Scientist: An arginine on one of the target's helices sits between two acidic side chains of our starting design, a 70-residue minibinder with two helices. The target is a DUF1643 domain-containing protein from Alphaproteobacteria.

Target sequence: MSDLVLRRSAIFSEDGVYRMRLERDFCRPGKVVAAIMVNPSKASAEIDDHTIRKWHGFSDRHSFSKVIIGNKFAYCATDIIELRHVEDAVGPDNDRHLEQIMRDADFHIVAWGRLSKLPKHLRNRWRTVVDIADRVGCRLHCFGTGIDGHPLHPLTLAYDTPIVPWEPPV

Starting binder: SKQEELEELEEKIEKAMEKLEKAYDEYIDAKAGKPSATKTEAEAEKEFKKYHKEFDKLMALLEKLEILLN

The predicted pose of the binder on its target:
Amino acid sequence: MSDLVLRRSAIFSEDGVYRMRLERDFCRPGKVVAAIMVNPSKASAEIDDHTIRKWHGFSDRHSFSKVIIGNKFAYCATDIIELRHVEDAVGPDNDRHLEQIMRDADFHIVAWGRLSKLPKHLRNRWRTVVDIADRVGCRLHCFGTGIDGHPLHPLTLAYDTPIVPWEPPV
Amino acid sequence: SKQEELEELEEKIEKAMEKLEKAYDEYIDAKAGKPSATKTEAEAEKEFKKYHKEFDKLMALLEKLEILLN
Repeated sequence: MSDLVLRRSAIFSEDGVYRMRLERDFCRPGKVVAAIMVNPSKASAEIDDHTIRKWHGFSDRHSFSKVIIGNKFAYCATDIIELRHVEDAVGPDNDRHLEQIMRDADFHIVAWGRLSKLPKHLRNRWRTVVDIADRVGCRLHCFGTGIDGHPLHPLTLAYDTPIVPWEPPV
Repeated sequence: SKQEELEELEEKIEKAMEKLEKAYDEYIDAKAGKPSATKTEAEAEKEFKKYHKEFDKLMALLEKLEILLN
């Protein structure tokens, strides 16, 4: 049963090109969850895209109190190939926001999809996210992994998909 | 075997990504009007969309095969 109150926020760079943080607060008891994805698309404080709607469903299933969305790359793009020609796909402040997102959450889920969807030169970014998680001392979880050992993206997953610890590949 | 099929598909996906990246670069160059562009914007966009569709199809097949292997 959904809560009667939902609070929304997002943090963008001044030019709107980067989104470093998006929150959905369900205003109920439960875990605060960090969800680390690949890159932002169209969602903002007022607008949900299909991926954010899936997080509403997972949150209801697991009784999460709040979901904080961060991304490996803060650059807003609907088509991931666009990151290929972006001078700074990560964003100048994104690592600081990712660290704070991880510190603000009780439970941490990575869900950025297989690396082969990324342009080749961007495929190592996940290592920095793991380094940040190690520094914070948080344990990463996922909805399962693809054959490359990387966490599945939630868009096509059933809401009853189990959440399990993620062991980063070597 | 399914394992051999997975390995062949992974190779196809990497080759398709190389083609997609090249087509996207050519499209961006043409769109920007660079003197080095060898294709019109319309020609480059058509080729980019072709390779993007092929890449997406291969990624969908990979996802299906991974389900069968689990």

Colleague: All structures and outcomes here are computed rather than measured, with each substitution judged by how a model rates the predicted interface. Every trial modifies the template, meaning the best design so far.

Scientist: What happens when the binder's first helix takes Glu14 to Gln and Met17 to His together?

Colleague: The pair is strongly disfavored by the calculation. In the template, Glu14 forms a salt bridge with target Arg123, and Met17 grazes target Ile81 and the stretch around Leu118. The variant has no reliable placement, and neither substitution can be blamed alone.

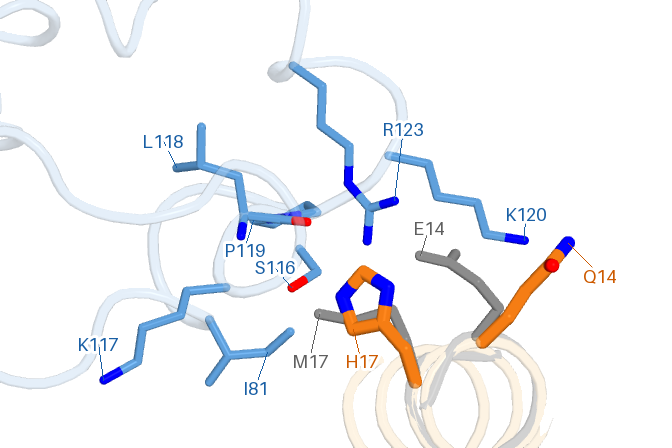
Glu14 to Gln and Met17 to His are overlaid on the template's pose near target Ile81, Leu118 and Arg123, with old side chains gray, new ones orange and target residues blue. Each close-up shows one of several predicted models, with close polar atoms joined by dashes; the text counts only contacts that most of the models share.

Scientist: And Asp25 to Gln, further along that helix?

Colleague: It is much less likely to bind, by the model. Asp25 pairs with target Arg84 and hydrogen bonds to target His85. With neutral glutamine no convincing complex emerges, which suggests that the charge, the short reach or both matter.

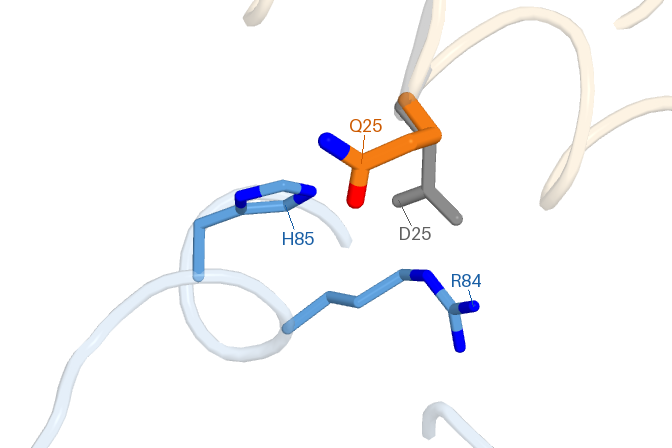
Asp25 to Gln is overlaid on the template's pose beside target Arg84 and His85.

Scientist: What about Phe48 to Ile, in the second helix?

Colleague: That is predicted to destabilize the complex greatly. Phe48 rests against target Ile81, and the variant cannot be placed with confidence. A smaller, branched side chain may fail to fill the ring's space.

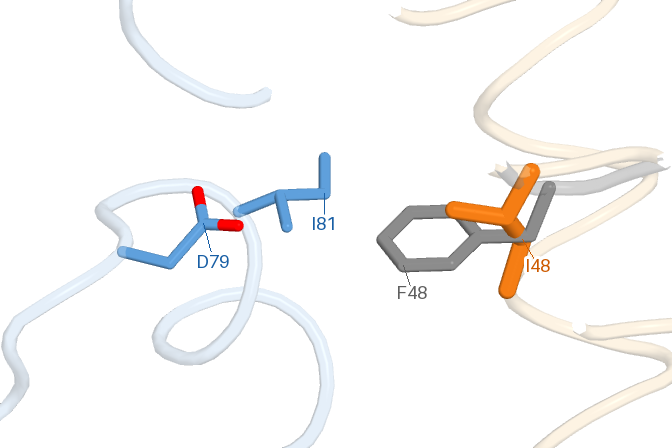
Phe48 to Ile is overlaid on the template's pose near target Asp79 and Ile81.

Scientist: How does Leu6 to Ala fare, near the binder's amino terminus?

Colleague: It is predicted to boost binding greatly, and this variant becomes the template. Both side chains touch target Ile147. Elsewhere, binder Glu10 now reaches Ile147, binder Ile67 meets target Leu157, and binder Asn70 hydrogen bonds to the backbone of target Thr145. Less bulk probably lets both ends of the binder settle against these loops.

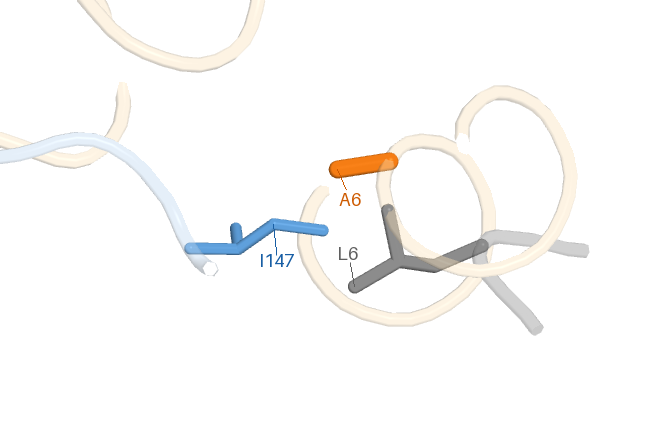
Leu6 to Ala is shown beside target Ile147.

Scientist: What does Ile28 to Arg do, in the first helix?

Colleague: Predicted binding is about the same, so Ile28 stays. Isoleucine only brushes target His85, whereas arginine lies against it and adds a hydrogen bond. However, binder Glu18 loses its salt bridge to target Lys120, possibly cancelling the gain.

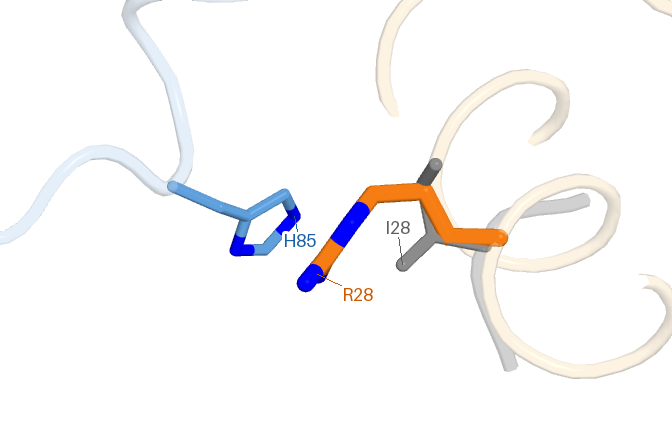
Ile28 to Arg is shown beside target His85.

Scientist: And Leu62 to Phe, in the second helix?

Colleague: The calculation strongly disfavors it. Phenylalanine keeps leucine's contact with target Arg114 and also touches target Ile147, as do binder Glu66 and Leu69. But binder Ala6 and Glu10 leave Ile147, and binder Ile67 leaves target Leu157. The larger ring seems to disturb the fit around these loops.

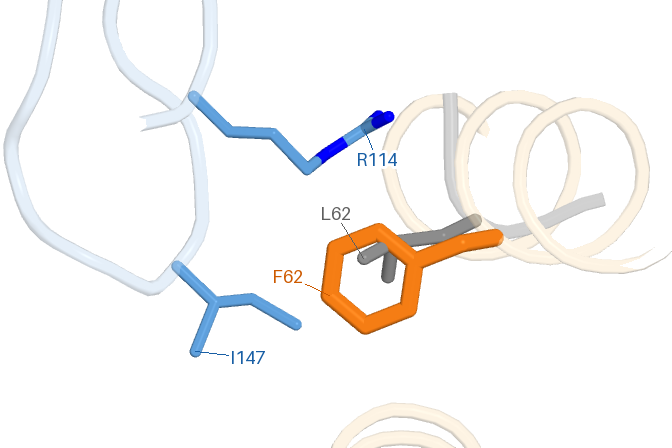
Leu62 to Phe is shown with target Arg114 and Ile147.

Scientist: What comes of Ile28 to Met?

Colleague: It is predicted to diminish binding. Methionine makes fuller contact with target His85 than isoleucine does, so the contacts do not explain the result.

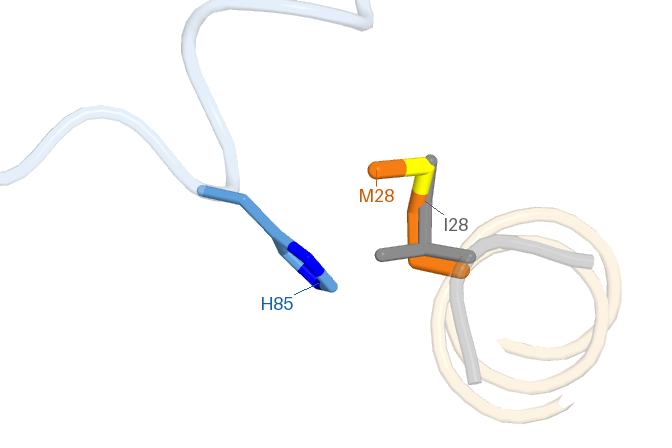
Ile28 to Met is shown next to target His85.

Scientist: How about Tyr24 to Gln, one turn earlier?

Colleague: By the model, it is far less likely to bind. Tyr24 spreads across target Ile81, Glu82, Arg84 and His85, while the variant finds no dependable pose. Polar glutamine presumably lacks the nonpolar surface to cover this patch.

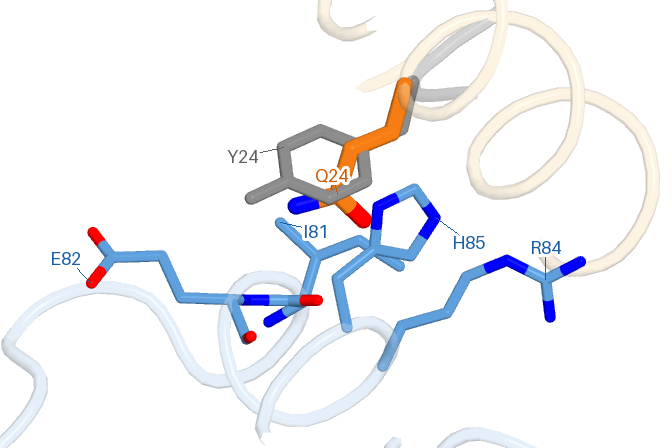
Tyr24 to Gln is overlaid on the template's pose against target Ile81, Glu82, Arg84 and His85.

Scientist: What about a trial with Glu18 to Asp and His52 to Lys, one in each helix?

Colleague: The pair is predicted to stabilize the complex, and both enter the template. Asp18 keeps the salt bridge to target Lys120, while Lys52 replaces histidine's hydrogen bond to target Asp79 with a salt bridge. Binder Glu21 also gains a hydrogen bond to the Lys120 backbone. The new charge pair is a plausible cause, but neither substitution is tested alone.

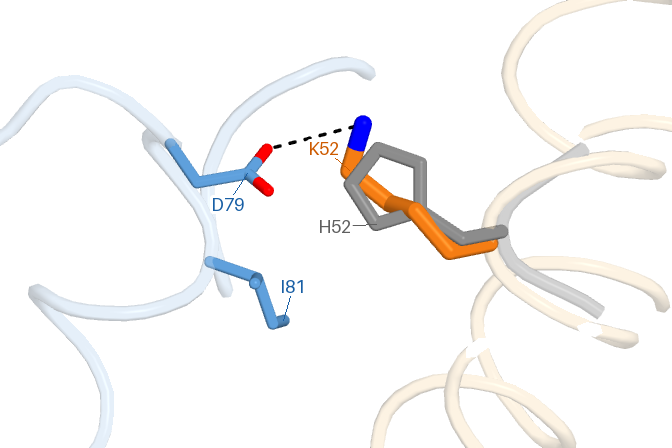
His52 to Lys is shown with target Asp79 and Ile81.

Scientist: And Met59 to Asn, in the second helix?

Colleague: It is favored by the calculation and carried forward. Methionine lies against target Arg114 and Lys117, whereas asparagine hydrogen bonds to Arg114. Binder Glu10 gains a hydrogen bond to target Ser116, though it nears the like charge of target Asp148, and binder Ala6 loses contact with target Ile147. A compact polar group may suit these charged surroundings better.

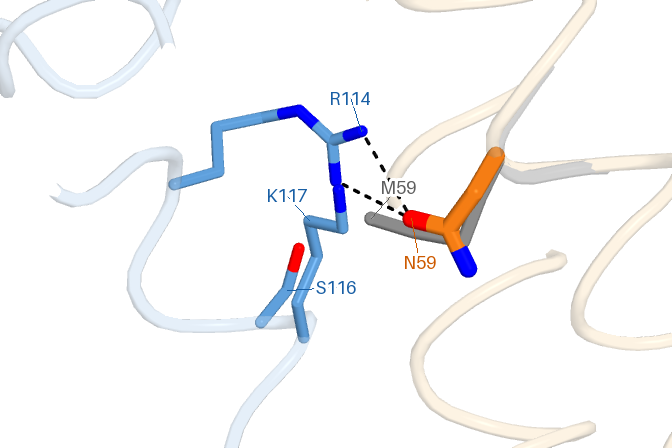
Met59 to Asn is shown with target Arg114, Ser116 and Lys117.

Scientist: What happens with Tyr24 to Leu?

Colleague: It is about as likely to bind, by the model, and the template keeps tyrosine. Leucine still covers target Ile81 and His85, and touches target Arg84 instead of Glu82. Alongside the glutamine result, this suggests that nonpolar bulk matters more than aromaticity.

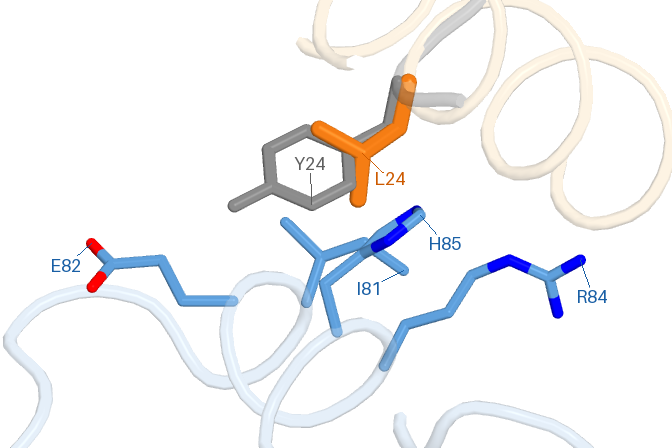
Tyr24 to Leu is shown against target Ile81, Glu82, Arg84 and His85.

Scientist: How does Glu21 to Tyr fare, midway along the first helix?

Colleague: It is predicted to destabilize the complex. Glutamate makes a salt bridge with target Arg84 and a hydrogen bond to the backbone of target Lys120. Tyrosine leans on target Ile81, Arg84 and Pro119, which apparently does not repay the loss of those polar bonds.

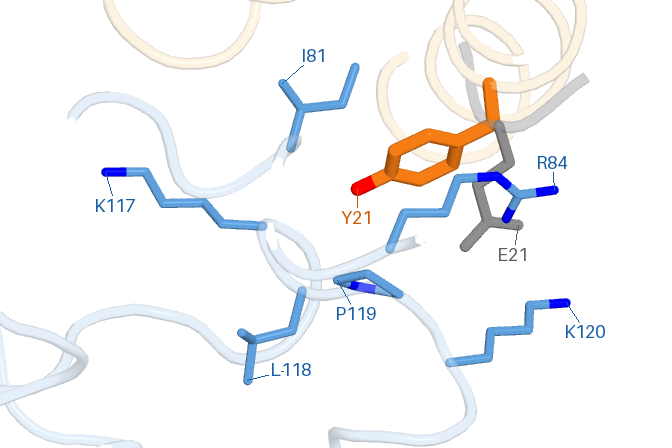
Glu21 to Tyr is shown among target Ile81, Arg84, Pro119 and Lys120.

Scientist: And Glu14 to Tyr?

Colleague: The calculation shows no real preference, so Glu14 remains. The salt bridge to target Arg123 gives way to packing against that arginine and target Ser116, while binder Glu10 loses its bonds to target Arg114 and Ser116. Here the added packing may balance the losses.

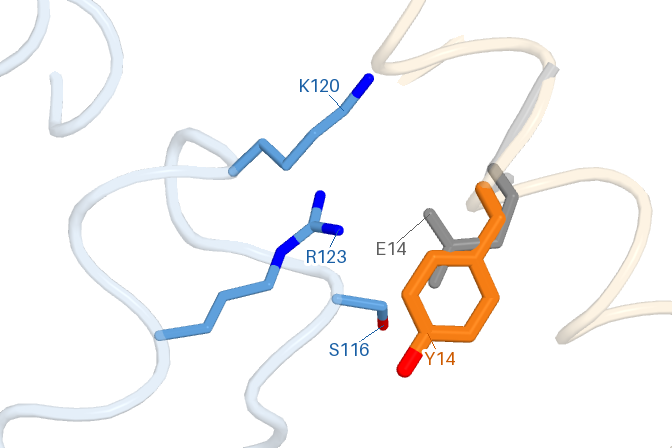
Glu14 to Tyr is shown with target Ser116, Lys120 and Arg123.

Scientist: What does Glu21 to Lys do?

Colleague: It is predicted to diminish binding sharply, leaving no trustworthy pose. Lysine would put a positive charge where glutamate pairs with target Arg84. Repulsion could explain why it fares worse than tyrosine.

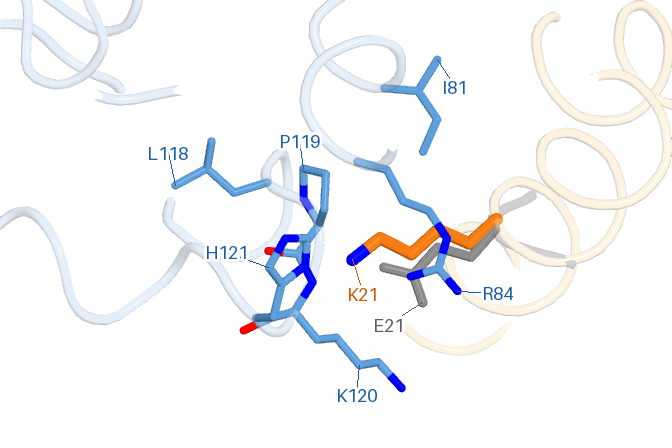
Glu21 to Lys is overlaid on the template's pose near target Ile81, Arg84, Pro119 and Lys120.

Scientist: What about Glu10 to Asp with Ile28 to Val, both in the first helix?

Colleague: Predicted stability is essentially unchanged, and neither is kept. Asp10 retains the contacts with target Ser116 and Ile147, but sheds both the salt bridge to target Arg114 and the close approach to target Asp148, perhaps an even trade. Val28 touches target His85 as isoleucine does.

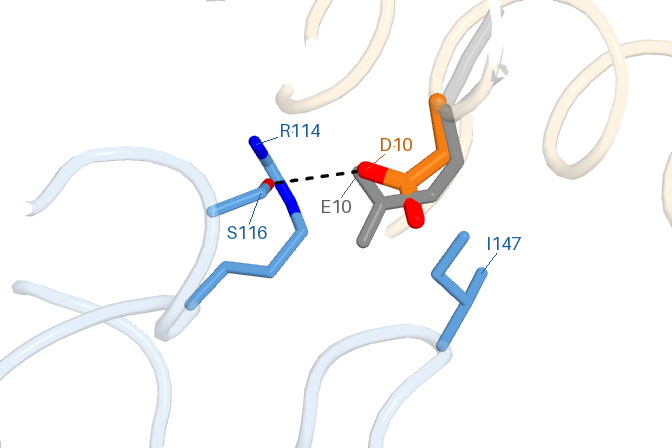
Glu10 to Asp is shown with target Arg114, Ser116 and Ile147.

Scientist: And Met17 to Tyr?

Colleague: It is neither favored nor disfavored by the calculation, so Met17 stays. Tyrosine keeps methionine's contacts with target Leu118 and Pro119 and adds target Ile81 and Lys120. Binder Glu21 loses its hydrogen bond to the Lys120 backbone, which may offset the extra packing.

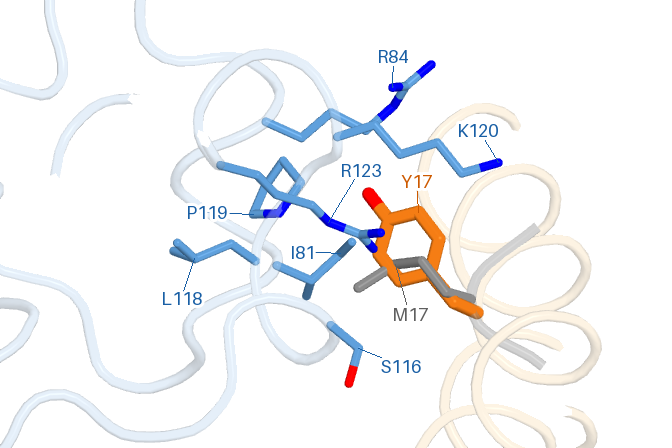
Met17 to Tyr is shown among target Ile81, Leu118, Pro119 and Lys120.

Scientist: Which design ranks highest overall?

Colleague: The template carrying Leu6 to Ala, Glu18 to Asp, His52 to Lys and Met59 to Asn. By the model, it is far more likely to bind than the starting design, and its interface is confidently predicted.

Final binder: SKQEEAEELEEKIEKAMDKLEKAYDEYIDAKAGKPSATKTEAEAEKEFKKYKKEFDKLNALLEKLEILLN

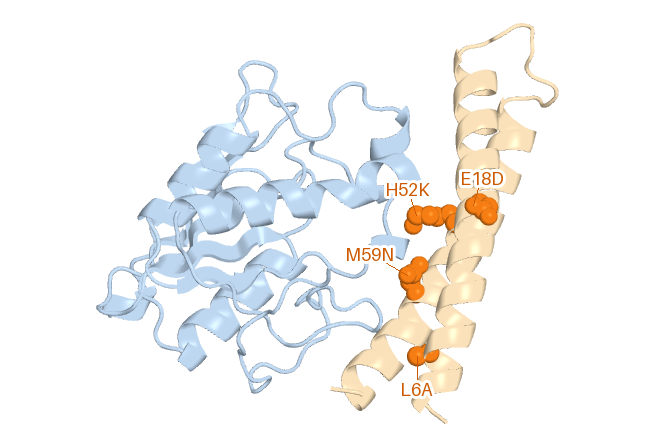
The whole final complex is shown with the target pale blue, the binder pale orange and the substituted side chains as orange spheres.

Scientist: So what does this target want from a binder?

Colleague: The predictions favor acidic side chains at binder positions 21 and 25, facing target Arg84, and nonpolar cover for target Ile81, from Phe48 and either tyrosine or leucine at 24. Around target Arg114 and Ile147, they favor a small alanine at 6, a polar asparagine at 59 and leucine at 62. Binder Asp18 and Lys52 are favored as a pair, each facing an opposite charge. Binder Glu66 also links Arg114 and the Ile147 backbone, though no trial tests it.

Binder positions 10, 14, 17 and 28 tolerate some substitutions without predicted gain. The calculations argue against lysine or tyrosine at 21, glutamine at 24 or 25, methionine at 28, isoleucine at 48, phenylalanine at 62, and Gln14 combined with His17. Extra contact alone is not enough to improve predicted binding, especially when it costs a polar bond or the fit of neighboring residues.